User: A methionine on one helix of my target, a YueH-like protein from Anoxybacillus, lies in the site this antibody Fv is modelled against. What surrounds it?

The target sequence is MSKMKIRKTCIHQDSTQQNVYIYENKKEQYIVVAIPYLEWSMHVTYDDFTHIESRLQQSLANVLDEQYVRPLAMKLAQWMREM

The starting design is VH: EVQLVESGGGLVKPGGSLRLSCAASGFTFSNYFMHWVRQTPEKRLEWVATIFDVSGTAYFPDSVKGRFTISRDNAKNSLYLQMNSLRAEDTAVYYCAREFIDPDTLFHAALDVWGQGTTVTVSS VL: DIVMTQTPLSLSVTPGQPASISCKSSQRVDDEDLPSMLNWYLQKPGQSPQLLIYYGSKRFSGVPDRFSGSGSGTDFTLKISRVEAEDVGVYYCMQSFQLPDTFGGGTKVEIK

Here is the predicted structure of the unmutated complex.
Amino acid sequence: MSKMKIRKTCIHQDSTQQNVYIYENKKEQYIVVAIPYLEWSMHVTYDDFTHIESRLQQSLANVLDEQYVRPLAMKLAQWMREM
Amino acid sequence: EVQLVESGGGLVKPGGSLRLSCAASGFTFSNYFMHWVRQTPEKRLEWVATIFDVSGTAYFPDSVKGRFTISRDNAKNSLYLQMNSLRAEDTAVYYCAREFIDPDTLFHAALDVWGQGTTVTVSS
Amino acid sequence: DIVMTQTPLSLSVTPGQPASISCKSSQRVDDEDLPSMLNWYLQKPGQSPQLLIYYGSKRFSGVPDRFSGSGSGTDFTLKISRVEAEDVGVYYCMQSFQLPDTFGGGTKVEIK
Repeated sequence: MSKMKIRKTCIHQDSTQQNVYIYENKKEQYIVVAIPYLEWSMHVTYDDFTHIESRLQQSLANVLDEQYVRPLAMKLAQWMREM
Repeated sequence: EVQLVESGGGLVKPGGSLRLSCAASGFTFSNYFMHWVRQTPEKRLEWVATIFDVSGTAYFPDSVKGRFTISRDNAKNSLYLQMNSLRAEDTAVYYCAREFIDPDTLFHAALDVWGQGTTVTVSS
Repeated sequence: DIVMTQTPLSLSVTPGQPASISCKSSQRVDDEDLPSMLNWYLQKPGQSPQLLIYYGSKRFSGVPDRFSGSGSGTDFTLKISRVEAEDVGVYYCMQSFQLPDTFGGGTKVEIK
């Protein structure tokens, strides 16, 4: 079974909200998260969830200044768990 | 028993270098973000460095960026801080600290284990 | 950088009486749907800091229930319902919401 949710968040210290797309495929046990504003996406398997916050931060650091990485990574991890 | 033990502090002249070590035991070291936090003679606490559980990603405040590097050896359960171009304002007690993951939220939360600290004095 | 301001700078408390410590940040240290990334530490004389409260209000394992944290956004409070002799030391708040991580200046608690 697959599903997609669209979430919104501010990424920088401004009030501009950006779309976050989260696709889950339960049969194949993976999640894809994408943020078009950042031209960024990441494929995550269920086995990777133990280190998910670290992996998200490491990937986001390629497209964001370090000060914004941790709050965004936490938000993504929470939304991925809520799927 | 979860422990962190720092070593390598000492007296050094301005412009000099020191390498601090932190030996970890009693937990799966490779699963944790690790930090260095220092305490100045005025008793202010200052974050100095973070290194992720997977090696390579590290963060520093502007006050030490370019002068300090952080590394870890997960096979040896060891954390390191290389301090170069030391200045008088780097004089402090340096703590190694572990950041735990809250079991309810599964987020990184706070610094739950601190070492005893090692003293670095930078003086002419 | 997020500046963390603690008040008061020191407290002298009669044993068994309550104590309250304020920590204010220059910017929000929380976000909708996330825990507040605001922590409280105690440094007892001659010791390393120890964690008391994280996520603004969550008590770390083993911390007595006389310690409580509250607040949100930029305003946070640590309360000790009945101060005991072992509670003496310097209390620090810390935000880890946005790099660089920053600490408050500390509040010294003494028994009078």

Advisor: That is target M74, covered by VH F107 and VL L34, P35 and M37, with residues numbered sequentially along each chain. On the same target helix, E66, R70 and K75 form salt bridges with the binder, while VH also reaches a second helix carrying target E53, S54 and Q57. All structures and binding outcomes here are computed predictions, not measurements.

User: If we swap in VH S30I, does the binder hold onto the target any differently?

Advisor: Not really; the predicted hold is about the same. The serine in CDR-H1 only grazes target H51, and isoleucine finds no lasting contact, so its extra hydrophobic surface seems to go unused. The starting design remains the baseline, the best design so far against which each step is judged.

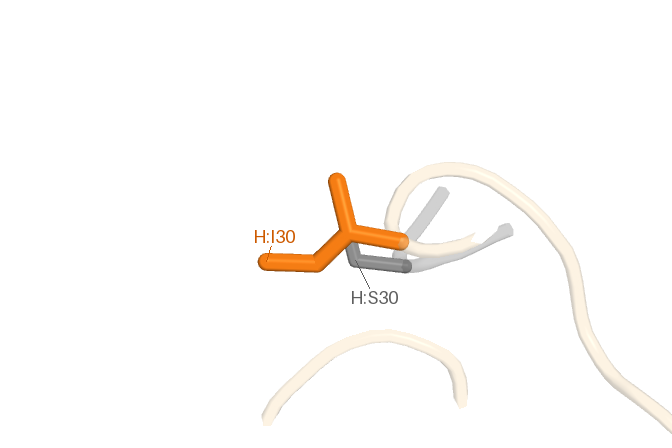
VH S30I is shown with the old side chain gray and the new one orange; target residues, blue in close-ups, are too distant to appear. Here and below, any dashes link polar atoms that lie close in one sampled model; only those that persist from model to model count as bonds in the text.

User: Assess whether VL D33N damages binding to the target.

Advisor: It doesn't; predicted binding is stable. Aspartate and asparagine both just brush target W79 from CDR-L1, which suggests that the negative charge matters little here. The baseline stays.

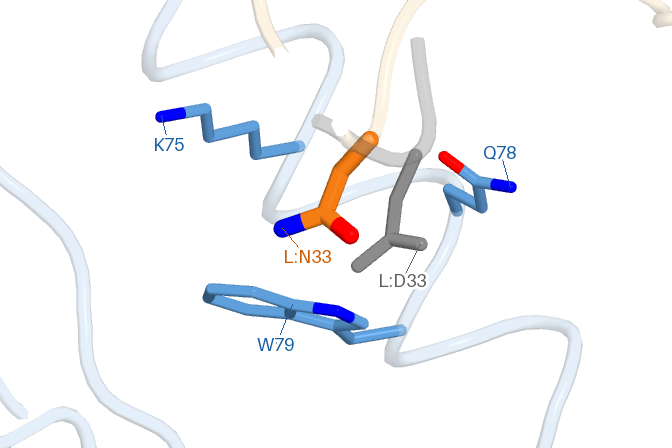
VL D33N is shown with target K75, Q78 and W79.

User: How does VH F52D/D53P/Y59E compare with the baseline in affinity?

Advisor: It is predicted to fall far short. In the baseline's CDR-H2, F52 rests against target Q57, D53 hydrogen-bonds to target H51 and S54, and Y59 lies against target E66. The variant cannot be placed reliably, so its contacts are unknown. Trading two rings for acids, one near target E66, and a hydrogen-bonding side chain for proline could all hurt, but no single swap can be blamed. None is kept.

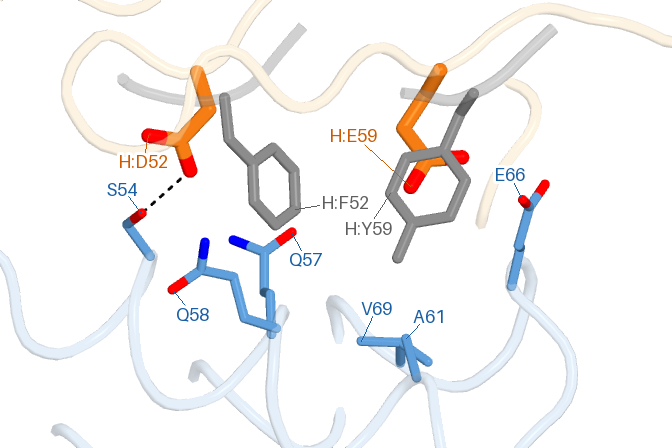
VH F52D and Y59E are shown with target residues including S54, Q57 and E66.

User: Is binding worse or better with VL L34E?

Advisor: Far worse, as modelled. The leucine lies against target M74 and K75, and with glutamate no dependable pose emerges. Although an acid might pair with the lysine, the likely problem is a charge where the methionine needs nonpolar cover. Leucine stays.

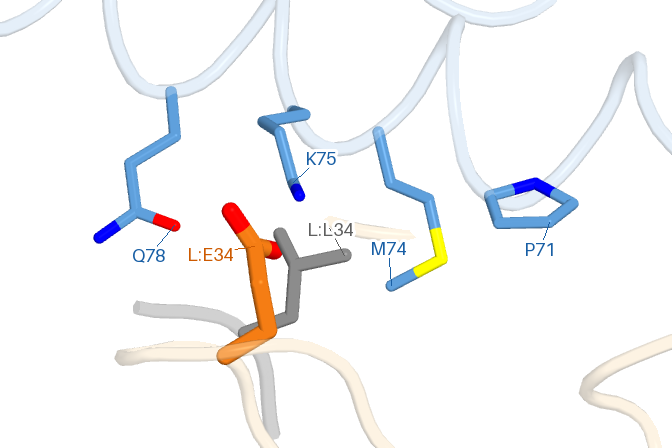
VL L34E, laid onto the earlier design's pose, is shown with target P71, M74, K75 and Q78.

User: Weaker or stronger: the binder with VH H108Y?

Advisor: Neither, by prediction. This CDR-H3 histidine hydrogen-bonds to target E53 through both backbone and side chain. Tyrosine keeps the backbone bond and leans on target E53 and S54, perhaps making up for the other bond. Elsewhere, VL L34 gains contact with target Q78 and VL Q98 loses its bond to target Q13. The baseline is unchanged.

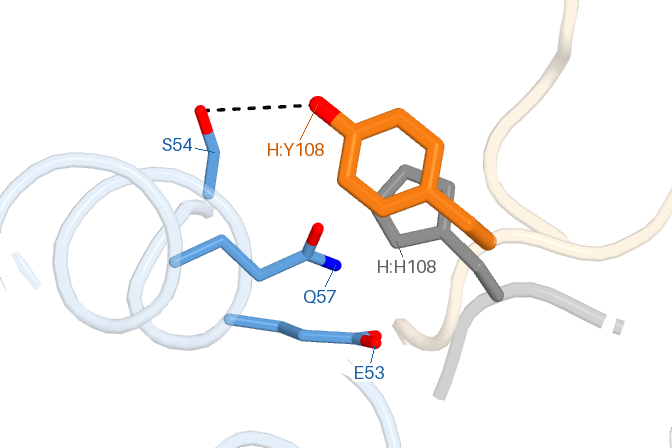
VH H108Y is shown with target E53, S54 and Q57.

User: With VL M37N/S96Y/Q98H swapped in, does the binder hold on any differently?

Advisor: Yes, its predicted hold is far weaker. In the baseline, VL M37 touches target M74, VL S96 makes a backbone hydrogen bond to target R70, and VL Q98 bonds to target Q13 while resting on Q67. The variant has no trustworthy pose. A polar amide beside the methionine or crowding by the tyrosine could be responsible, but this step cannot separate the swaps. All are dropped.

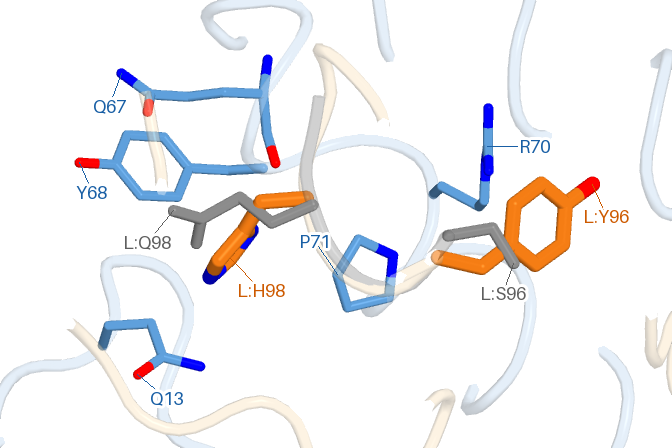
VL Q98H and S96Y are shown with target Q13, Q67, Y68, R70 and P71.

User: Assess whether VH S55R damages binding.

Advisor: It doesn't; predicted binding improves greatly. The local contacts don't explain why, since arginine, like serine, only skims target Q58. Elsewhere, VH Y59, L106 and H108 gain contact with target A61, T50 and R70 respectively, while hydrogen bonds disappear from VH D53 to target H51 and S54, and from VH L106 to target R81. The benefit may come from a shift in how the binder sits. VH S55R joins the baseline.

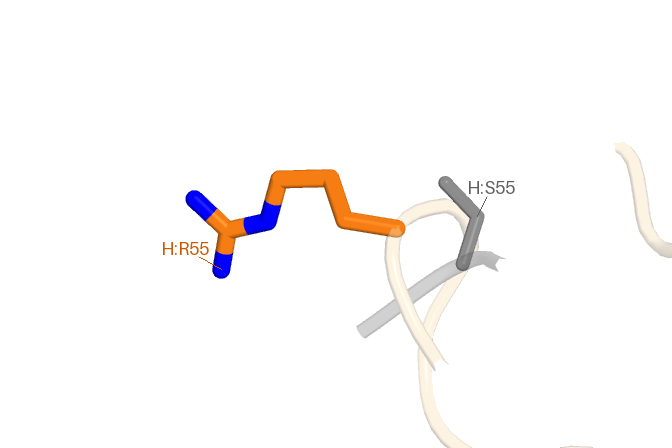
VH S55R is shown with the old binder laid onto the new pose and no target residue near enough to draw.

User: How does the affinity of VH F33Y/H108R with VL Q98T compare with this baseline?

Advisor: It falls far short in the prediction. Before the swaps, VH F33 sits against target S54, VH H108 bonds to target E53 and touches R70 and M74, and VL Q98 lies along target Q67 and P71. Afterwards the pose is too uncertain to read. A long, positive side chain near target R70 may be unfavorable, though either other swap could contribute. The baseline stands.

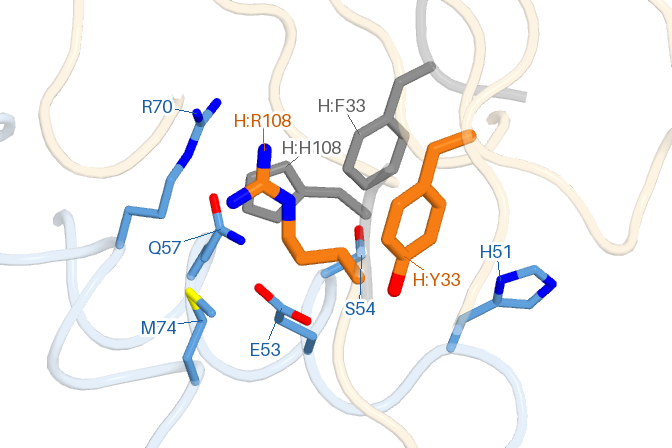
VH H108R and F33Y are shown with target residues including E53, S54, R70 and M74.

User: Is binding worse or better with VH R55T?

Advisor: Worse, as computed. Threonine makes more contact than arginine, settling against target S54 and Q58, and VH D53 regains its bonds to target H51 and S54. However, VH E99 loses a salt bridge to target R70, and VH F52 and Y59 come away from target Q58 and A61. Those losses may outweigh the local gain. Arginine stays.

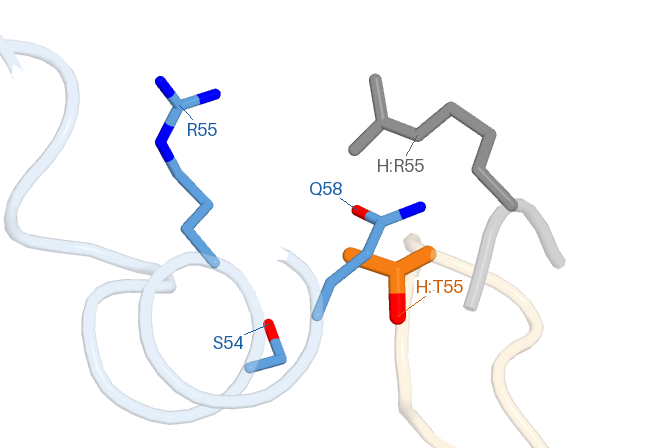
VH R55T is shown with target S54, R55 and Q58, the old binder laid onto the new pose.

User: Weaker or stronger: the binder with VH F107L?

Advisor: Stronger, by prediction. Phenylalanine rests on target M74; leucine keeps that contact and also reaches target E53. A smaller, branched hydrophobic side chain may fit better between the two helices. The baseline now carries VH S55R/F107L.

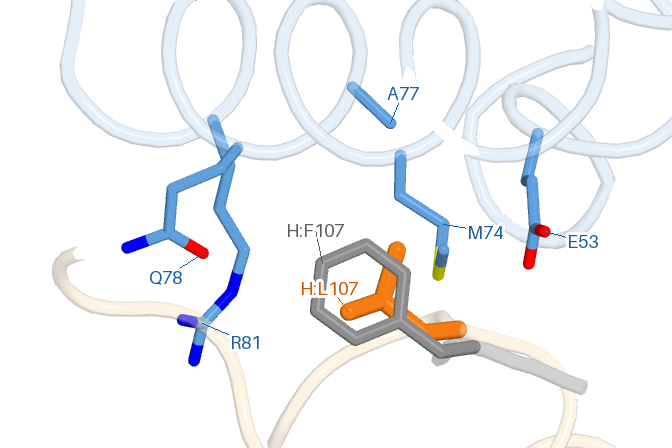
VH F107L is shown with target E53, M74, A77, Q78 and R81.

User: If we swap in VL M37Q, does the hold change?

Advisor: Yes, the binder is predicted to lose much of its hold. Glutamine still touches target M74, as methionine does, but VH H108 loses contact with target R70 and M74, and VL L34 with target Q78. The two side chains are similar in length, so polarity is the likelier cause: an amide is costly to bury against a nonpolar neighbor. The swap is not kept.

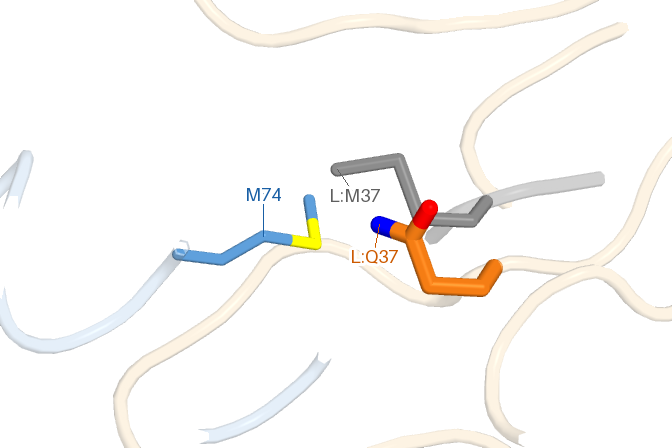
VL M37Q is shown with target M74.

User: Assess whether VH F33H/F52L/H108S damages binding.

Advisor: It doesn't; modelled binding is stable. VH H33 has less contact with target S54 than phenylalanine has, and VH L52 lies on target S54 and Q57 instead of Q57 and Q58. VH S108 keeps both bonds to target E53 but gives up histidine's packing. Added hydrogen bonds, from VH D53 to target H51 and S54 and from VH Y59 to target Q57, may offset the losses. The baseline stays.

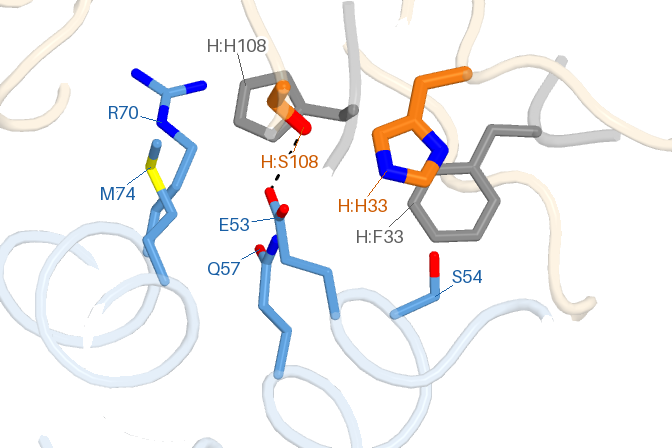
VH H108S and F33H are shown with target E53, S54, Q57, R70 and M74.

User: How does VH H108N compare with the baseline in affinity?

Advisor: It is expected to fall short. Asparagine keeps the backbone bond and packing with target E53, but its side chain bonds to target S54 instead, and it no longer touches target R70 or M74. Tyrosine also lacks the side-chain bond to E53, at no cost in an earlier baseline, so the trouble may be losing that bond and a ring's bulk together. Histidine stays.

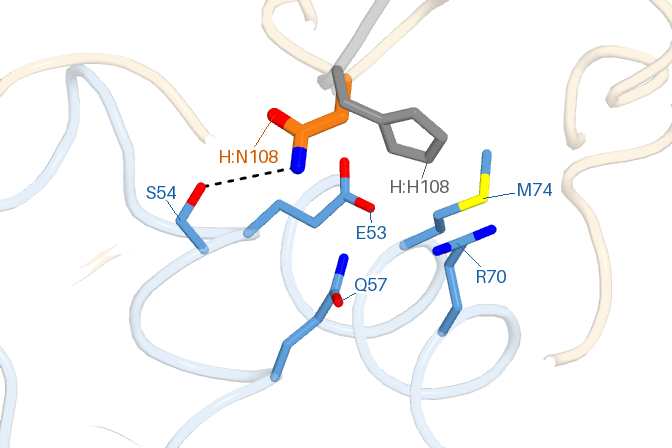
VH H108N is shown with target E53, S54, Q57, R70 and M74.

User: Is binding worse or better with VH D53Y/I101S plus VL F97Q?

Advisor: Neither; the prediction is about unchanged. VH D53 only grazes target Q58 in this baseline, whereas tyrosine lies against target S54, bonds to it and adds a backbone bond to Q58. VH S101 loses isoleucine's faint contact with target T50 and H51. VL Q97 gives up the ring's packing on target P71 and M74, and VL S96 loses its bond to target R70. Gains and losses may cancel, and nothing is carried forward.

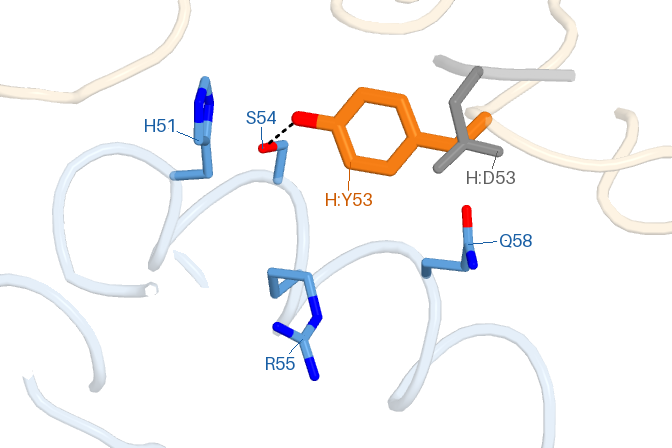
VH D53Y is shown with target H51, S54, R55 and Q58.

User: Weaker or stronger: VH R55T, now that the baseline has VH L107?

Advisor: Neither, as modelled. Here the arginine has no stable target contact, while threonine nestles against target S54, R55 and Q58. VH D53 gains a bond to target H51, but VH L107 and H108 lose contact with target E53 and R70 respectively. The same swap fares worse alongside VH F107, so its effect appears to depend on context. The baseline keeps arginine.

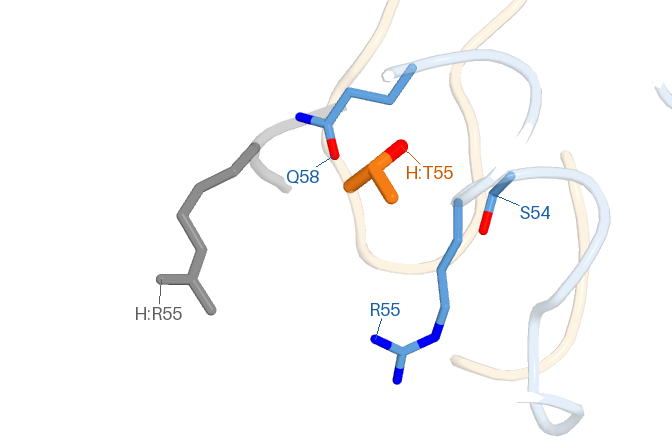
VH R55T is shown beside target S54, R55 and Q58, with the old binder laid onto the new pose.

User: If we swap in VH F52L/R55T/H108T, does the binder hold on any differently?

Advisor: Yes, it is predicted to hold on better. VH L52 trades target Q58 for S54 while keeping Q57. VH T55, replacing an unengaged arginine, hydrogen-bonds to target S54 and rests against S54 and Q58. VH T108 keeps both bonds and its packing with target E53, though it no longer reaches R70 or M74. Smaller side chains may together let VH fit this helix more closely, but none earns the credit alone. All three enter the baseline.

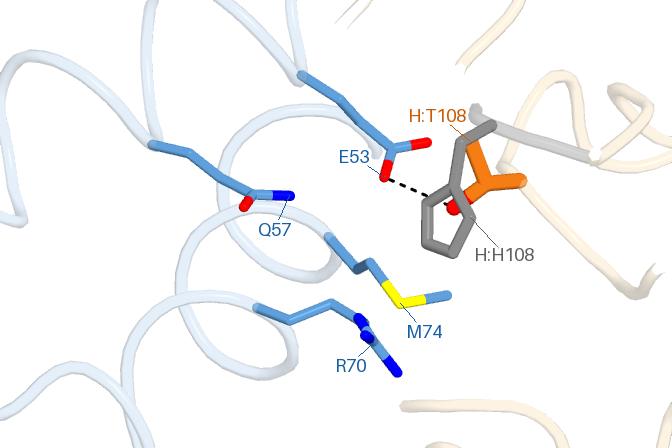
VH H108T is shown with target E53, Q57, R70 and M74.

User: Which design is best overall?

Advisor: This latest baseline, which is predicted to bind far better than the start. It differs by VH F52L/S55T/F107L/H108T, with VL unchanged.

Its sequence is VH: EVQLVESGGGLVKPGGSLRLSCAASGFTFSNYFMHWVRQTPEKRLEWVATILDVTGTAYFPDSVKGRFTISRDNAKNSLYLQMNSLRAEDTAVYYCAREFIDPDTLLTAALDVWGQGTTVTVSS VL: DIVMTQTPLSLSVTPGQPASISCKSSQRVDDEDLPSMLNWYLQKPGQSPQLLIYYGSKRFSGVPDRFSGSGSGTDFTLKISRVEAEDVGVYYCMQSFQLPDTFGGGTKVEIK

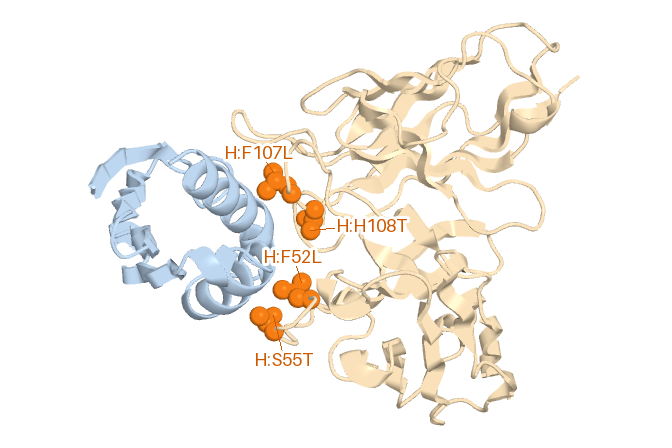
The whole final complex is shown with the target pale blue, the binder pale orange and side chains that differ from the start as orange spheres.

User: What does this target want from a binder?

Advisor: The predictions favor nonpolar cover for target M74: leucine at VL 34, methionine at VL 37, and leucine over phenylalanine at VH 107. Along target E53 to Q58, they favor a compact combination of VH L52 for packing with VH T55 and T108 for hydrogen bonds to target S54 and E53. Arginine at VH 55 also does well, and threonine overtakes it only together with those two partners.

Around this core, the best model keeps salt bridges from VH K65 to target E66 and VL D31 to target K75, and backbone bonds from VH L106 to target R81 and VL S96 to target R70, though no step tests these alone.

The predictions argue against a charge at VL 34, a polar amide at VL 37 and asparagine at VH 108. Acids and proline in CDR-H2, tyrosine at VL 96 and arginine at VH 108 are suspect, but only as parts of combinations that fare badly.